The target is a 4'-phosphopantetheinyl transferase family protein from Bacteroides, possibly one domain of it, shown here with residues numbered sequentially along the chain: MGRCAAHRALQTLQKEIVPILKGRDGEPIWPFDIVGSISHKDAIAVAAVGKKKRYKGIGVDIEDQTTILSKKEYSLFCTPKEMECIDKKKISPIDIFSRKEAIIKAYYTTYNKLYNWIDIDTINVSKGLNVTRMCTFKKENFIINLCCVEK

The starting binder is a nanobody, numbered the same way: QVQLQESGGGLVQPGGSLRLSCAASGDIRNINAMGWYRQAPGHQRELVAVKNTGDFIYYTESVKGRFTISRDNARKMVYLQMNSLKPEDTAVYYCNAARLRYTNGRLESIDYWGQGTQVTVSS

Predicted starting complex, target first:
Amino acid sequence: MGRCAAHRALQTLQKEIVPILKGRDGEPIWPFDIVGSISHKDAIAVAAVGKKKRYKGIGVDIEDQTTILSKKEYSLFCTPKEMECIDKKKISPIDIFSRKEAIIKAYYTTYNKLYNWIDIDTINVSKGLNVTRMCTFKKENFIINLCCVEK
Amino acid sequence: QVQLQESGGGLVQPGGSLRLSCAASGDIRNINAMGWYRQAPGHQRELVAVKNTGDFIYYTESVKGRFTISRDNARKMVYLQMNSLKPEDTAVYYCNAARLRYTNGRLESIDYWGQGTQVTVSS
């Protein structure tokens, strides 16, 4: 499932379809000049890839946007500003979670460090971060967040 | 596993103060939040205050301005300073620690509880 999405993304970059191996932490191992990320939820998978000459890291996450999280649950991973945005209904808790997952994956490749959810502030991204680009896509009941760290 | 031990409960007059303490031990590195719940006879356990590791703090409405939660990470302690106590604050107070786990596409909250400490406010 994830491998099919990865092969389709590589075809977009006119790369040969090769096996995508797994690394020590379960991460996909991409061709030499490629960075990328895979995510899946239920029966759907997404992949994002880019050239290393342009990107230091890429992370993608897919979640079911109908997922209900209680205040107790999302208070465990949200900053105070994120809690305020949820209370004002500016963003859903599952969207914030998905953004954090995408950022963590991109930062793993970029910095060789596995961040925790609470380490990521999706509202105030100016705290010393490299150029980071976030894109959000919605398809049916799914929300997809893509994080790219550019060179 | 996480073990929690409360202390500091007791009997006080209305308007008095108490400070509850909770010592945490075991595998506490992955705890996302700590807090205090209370249960009066004939009532369900209710949240009083919680503080996560990202500095979010919540107080139930009936204690706002009177209670203060704080955490000493070096000593692995959480405290509840209770001021201006009222008879309706009478309850067993429980320390809680919560850990969030994400596996197989699902978020799960795992809670650890202390054994409780009695607070009695008598008029």

Every structure and every binding outcome discussed here is computed by a model; none has been measured.

## Y102K/S109V

What happens when two residues of the third binding loop, CDR3, change together: Y102 to lysine and S109 to valine? The modelled interface improves, and this mutant becomes the current lead. Before, the binder's Y102 hydrogen-bonds to the target's E63 and packs against F97, E101 and W117. K102 instead forms salt bridges with E63 and E101 while still resting on F97. At the other site, S109 only grazes K72, E73 and L76, whereas V109 packs against E73 and L76. A positive charge facing two acids, and a greasier side chain beside L76, could both help, but the pair came together and the credit can't be divided.

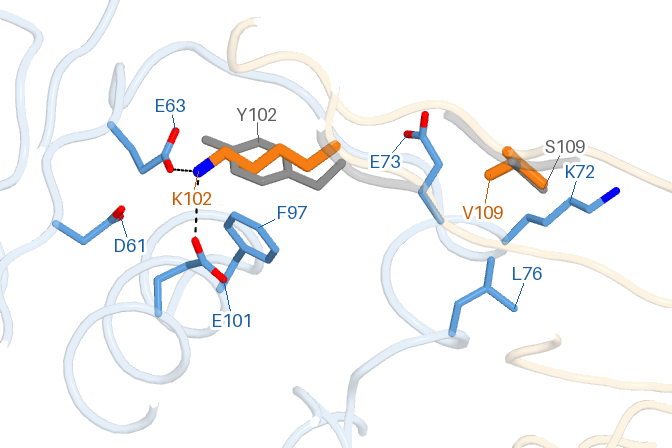
Y102K and S109V, with the old side chains in gray, the new ones in orange and the target's residues, including E63, L76, F97 and E101, in blue. Only one of the repeated predictions is pictured each time, with dashes for its possible hydrogen bonds; a bond that most other predictions lack is treated as absent in the text.

## F56S/D111E

Now take F56, in the second loop, CDR2, and D111, in CDR3. What if the first becomes serine and the second glutamate? The modelled interface deteriorates sharply, and the current lead stays. F56 had been packing against the target's S75, P80 and M83, while D111 held a salt bridge with K72. In the mutant, the model settles on no reliable placement for either new residue. Serine gives up a large aromatic surface; glutamate keeps the negative charge but is longer. Which substitution does the damage, or whether both do, this mutant cannot say.

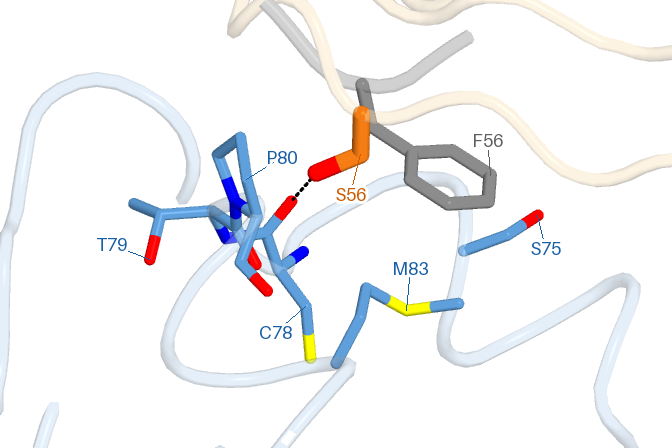
F56S, shown with the target's S75, C78, T79, P80 and M83.

## N32Q/D55S

Does it matter if N32, in the first loop, CDR1, grows to glutamine while D55 in CDR2 shrinks to serine? It does: the modelled interface deteriorates, and the mutant is set aside. Q32 still packs against the target's L76, just as N32 did. The visible change is at the other position, where D55 packed against P80 and S55 hardly reaches it. That lost contact may contribute, but the two substitutions are not separated, so the longer side chain at 32 remains under equal suspicion.

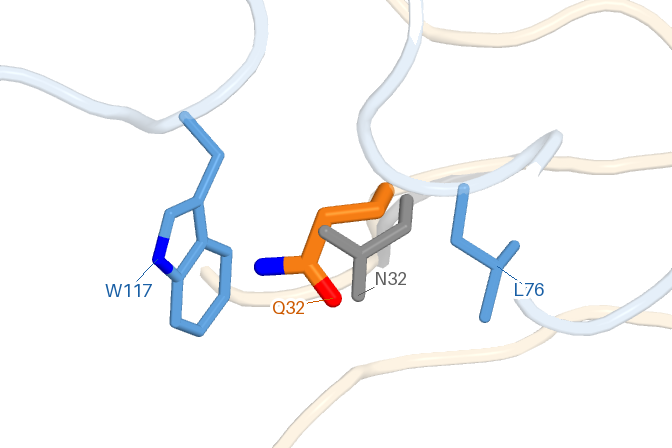
N32Q, shown with the target's L76 and W117.

## F56A

Return to F56, this time alone. What if the aromatic ring is cut back to alanine? The modelled interface improves, and A56 joins the current lead. The contacts alone would not have told us so. F56 touched S75, P80 and M83 on the target; A56 packs against only T79 and P80. Nearby, the binder's Y58 picks up packing on K71, while D55 loses its packing on P80. The listed contacts don't explain the gain. They do offer a caution: losing the phenylalanine is not in itself harmful in this lead, so the F56S/D111E result can't simply be blamed on a missing ring.

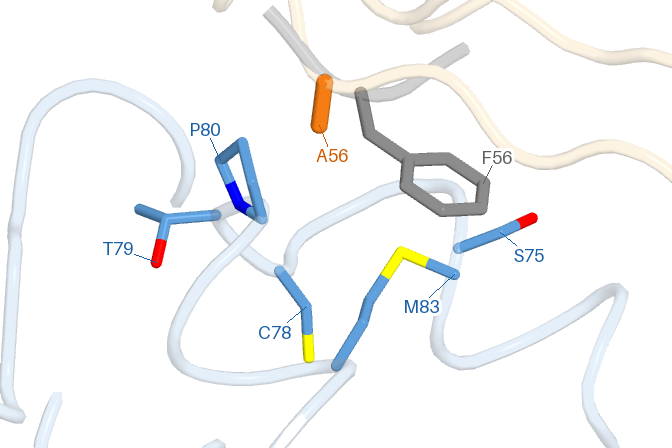
F56A, shown with the target's S75, C78, T79, P80 and M83.

## L100Y

L100 in CDR3 packs against three of the target's hydrophobic residues, L76, F77 and W117. What does a tyrosine do there? The modelled interface deteriorates sharply, and leucine stays. Yet the contact list looks richer: Y100 keeps all three neighbors, adds packing on E73, and its side chain hydrogen-bonds to the backbone of E73 and Y74. The binder's L47 even gains packing on K72. Nothing in these contacts accounts for the fall. More contacts, plainly, need not mean a better predicted interface.

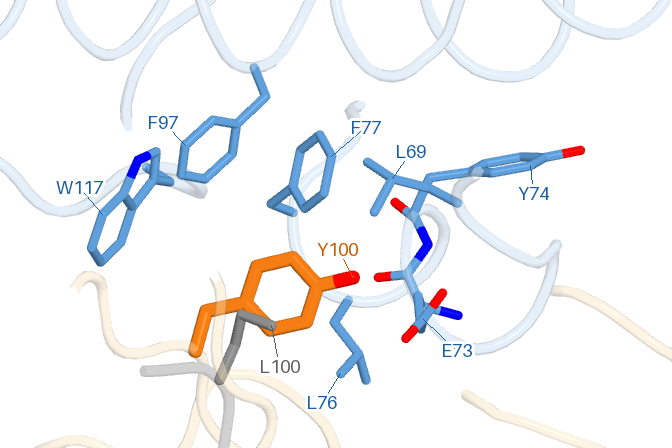
L100Y, shown with target residues including E73, Y74, L76, F77 and W117.

## R101V

Next door in CDR3 sits R101. Does trading its long, charged side chain for valine matter? The modelled interface holds steady, and the current lead is unchanged. R101 makes only slight contact with the target's W117, and so does V101. With so little touching the target either way, a neutral result is unsurprising.

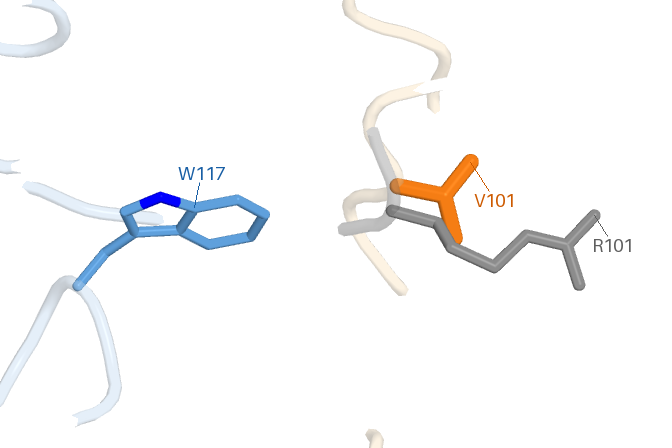
R101V, shown with the target's W117.

## N52T

N52 in CDR2 uses its side chain to hydrogen-bond to the target's backbone at S75 and C78. Can threonine, also polar but shorter, take over? The modelled interface deteriorates sharply, and N52 remains. T52 has no dependable position in the model, and neither hydrogen bond can be counted on. The likely reading is that the asparagine's amide group matters here, and that polarity alone is no substitute.

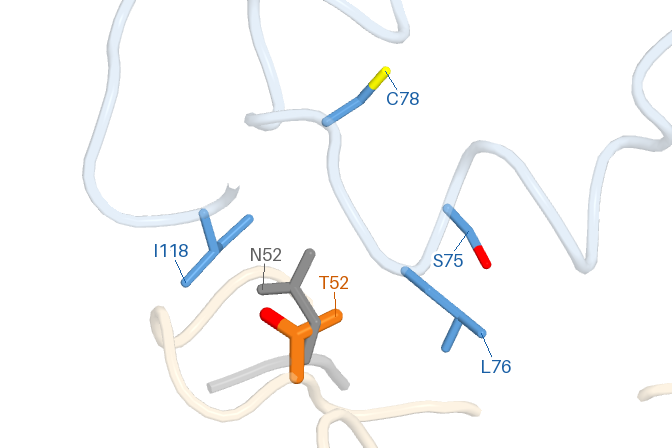
N52T, shown with the target's S75, L76, C78 and I118.

## G54M

G54, also in CDR2, lies close to the target's I118 but scarcely meets it. What if a long, hydrophobic methionine fills the space? The modelled interface is essentially unchanged, so glycine stays in the current lead. M54 does pack against I118, and the side chain of the binder's N32 gains a hydrogen bond to the backbone of L76. These look like useful additions, but no predicted benefit follows, and the contacts don't show what offsets them.

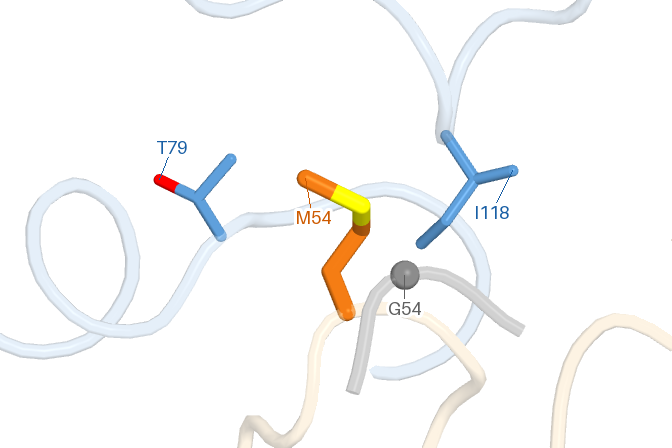
G54M, shown with the target's T79 and I118.

## Y58F/L100Y

Suppose tyrosine goes back in at position 100, now with Y58 in CDR2 changed to phenylalanine. Does the new company alter the answer? The modelled interface again deteriorates sharply, and the current lead stands. F58 packs on the target's K71 as Y58 did. Y100 keeps L76, F77 and W117, the same three neighbors as leucine. The contacts barely move, so they don't explain the drop. But L100Y alone gave a similarly large loss, which makes position 100 the more likely source.

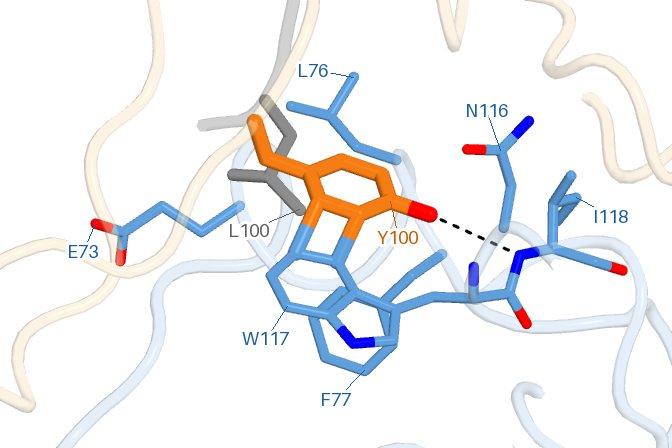
L100Y from the Y58F/L100Y mutant, shown with target residues including E73, L76, F77 and W117.

## K102W

K102 in CDR3 bridges the target's E63 and E101 and packs against F97 and W117. What if that charge gives way to tryptophan's broad aromatic surface? The modelled interface deteriorates, and K102 is kept. W102 packs against E63, F97 and W117, but both salt bridges are gone. Elsewhere, the binder's L107 gains packing on F77 and V109 loses its packing on E73. The probable reason is charge: packing alone does not replace a positive group beside two acids.

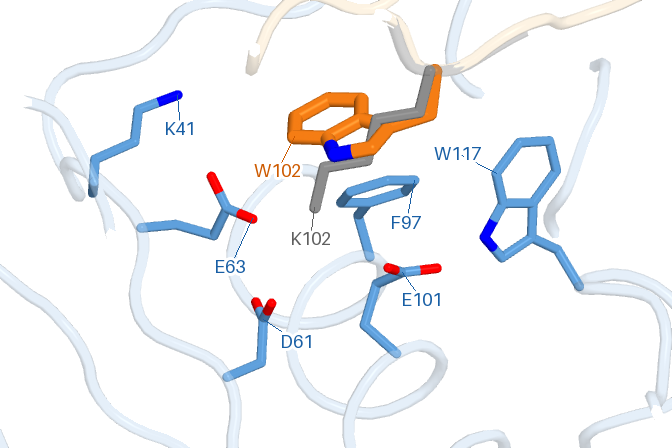
K102W, shown with target residues including E63, F97, E101 and W117.

## V50S

V50 in CDR2 just brushes the target's S75. Does making it polar, as serine, change anything? The modelled interface stays level, and valine remains. S50 has no lasting contact with the target, and V109 loses its packing on E73. Since position 50 contributed so little contact to begin with, there was probably little to lose.

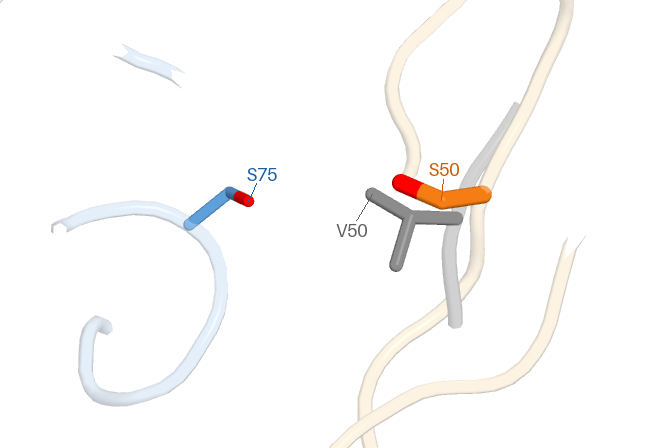
V50S, shown with the target's S75.

## Y58N

How much does the binder's Y58 depend on its ring, which packs on the target's K71? Put asparagine there and the modelled interface is about as good as before; the current lead does not change. N58 still packs on K71 and adds a hydrogen bond to it. A polar contact may be making up for the lost aromatic surface.

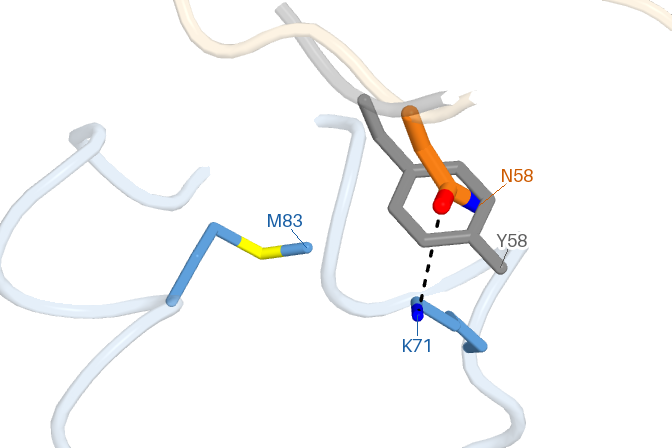
Y58N, shown with the target's K71 and M83.

## Y58W/G105E

What about a larger ring at 58, together with glutamate in place of G105 in CDR3? The modelled interface shows no clear change, and neither substitution is carried forward. W58 packs on K71 as Y58 did. G105 had offered a backbone hydrogen bond to the target's K41, and E105 keeps it. The new side chain also packs on H40 and K41 and hydrogen-bonds to the backbone of D42. However, it brings a negative charge close to D42, itself negative, and that repulsion may cancel what the new contacts offer.

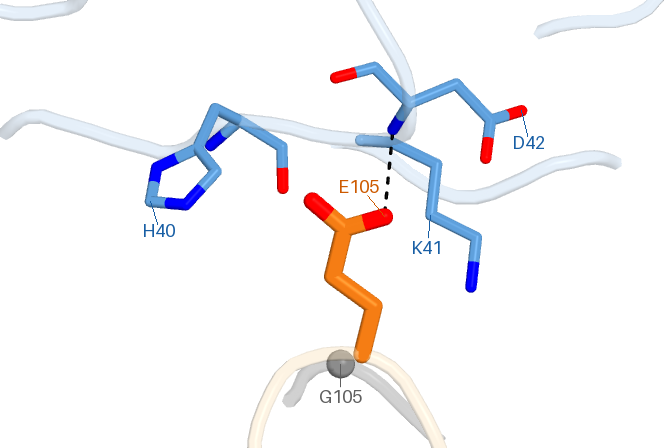
G105E, shown with the target's H40, K41 and D42.

## A56W

Position 56 has been phenylalanine and is now alanine. What does tryptophan do? The modelled interface improves, and W56 enters the current lead. A56 packed against only T79 and P80; W56 spreads over K71, S75, P80 and M83, while Y58 gives up its packing on K71. The broad aromatic surface plausibly helps. Still, F56A also improved matters, so the lesson is not that bigger is always better here.

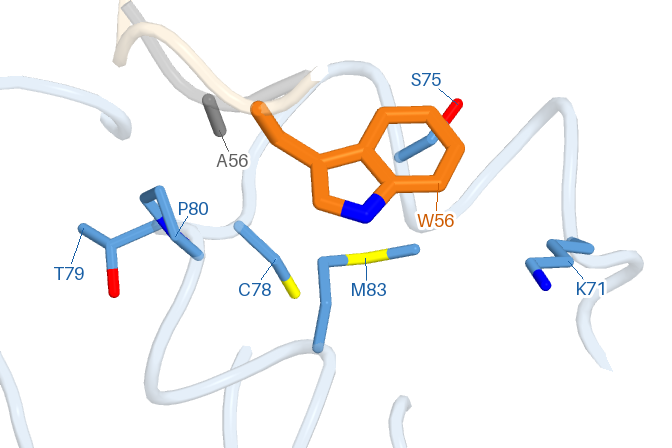
A56W, shown with target residues including K71, S75, T79, P80 and M83.

## G54A

With W56 in place, what does a single added methyl group do at G54? The modelled interface improves, and this mutant becomes the current lead. G54 only skimmed P80 and I118; A54 packs against T79 and I118. Around it, N32 gains a hydrogen bond to the target's N116 and N52 gains packing on I118, though K102 loses its salt bridge with E63. A small hydrophobic group seems to suit this spot, perhaps enough to outweigh that loss.

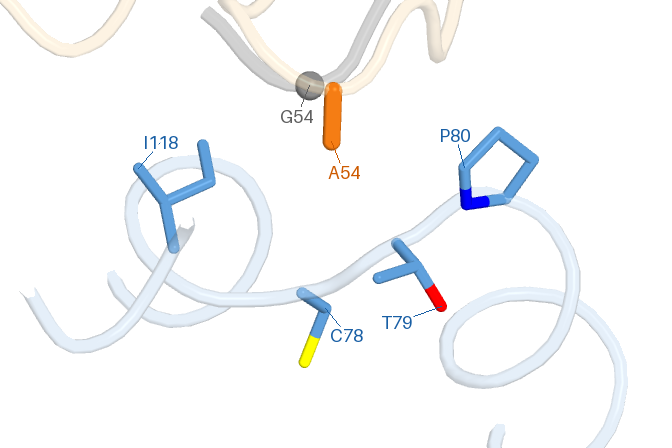
G54A, shown with the target's C78, T79, P80 and I118.

## What this target wants from a binder

The overall best design is this last lead, carrying G54A, F56W, Y102K and S109V, with a modelled interface far better than the starting one: QVQLQESGGGLVQPGGSLRLSCAASGDIRNINAMGWYRQAPGHQRELVAVKNTADWIYYTESVKGRFTISRDNARKMVYLQMNSLKPEDTAVYYCNAARLRKTNGRLEVIDYWGQGTQVTVSS

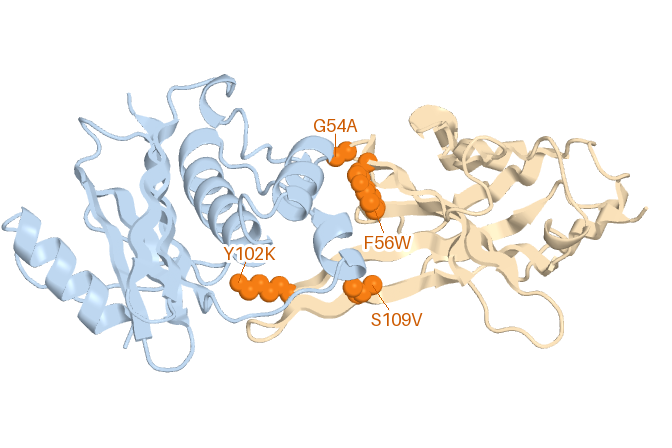
The whole complex, with the target in pale blue, the binder in pale orange and the side chains that differ from the starting design as orange spheres.

What do the predictions favor? At the center, a hydrophobic CDR3 residue against L76, F77 and W117: leucine at 100, and not tyrosine, even when tyrosine's contacts look good. Beside E63 and E101, they favor a positive charge at 102 over an aromatic ring. Valine at 109 sits well against L76, though its own share of the gain is untested.

In CDR2, they favor keeping N52 for its hydrogen bonds to the backbone of S75 and C78. Position 56 does best with tryptophan across K71, S75, P80 and M83; alanine also beats phenylalanine there. At 54, alanine helps beside T79 and I118, while methionine gave no gain, though it was tried before W56 was present.

Some positions ask for less. Position 58 tolerates asparagine, and 50 and 101 accept the changes tried. At 105, a negative charge near D42 brings no evident benefit. Caution suits N32, D55 and D111: each was changed only in a pair that fared worse, so keeping them is prudent, not proven. D111 does hold a salt bridge with K72 in the best design.

Above all, avoid judging a substitution by its number of contacts. Here, the predictions reward the right chemistry in the right place, and sometimes for reasons the contacts do not reveal.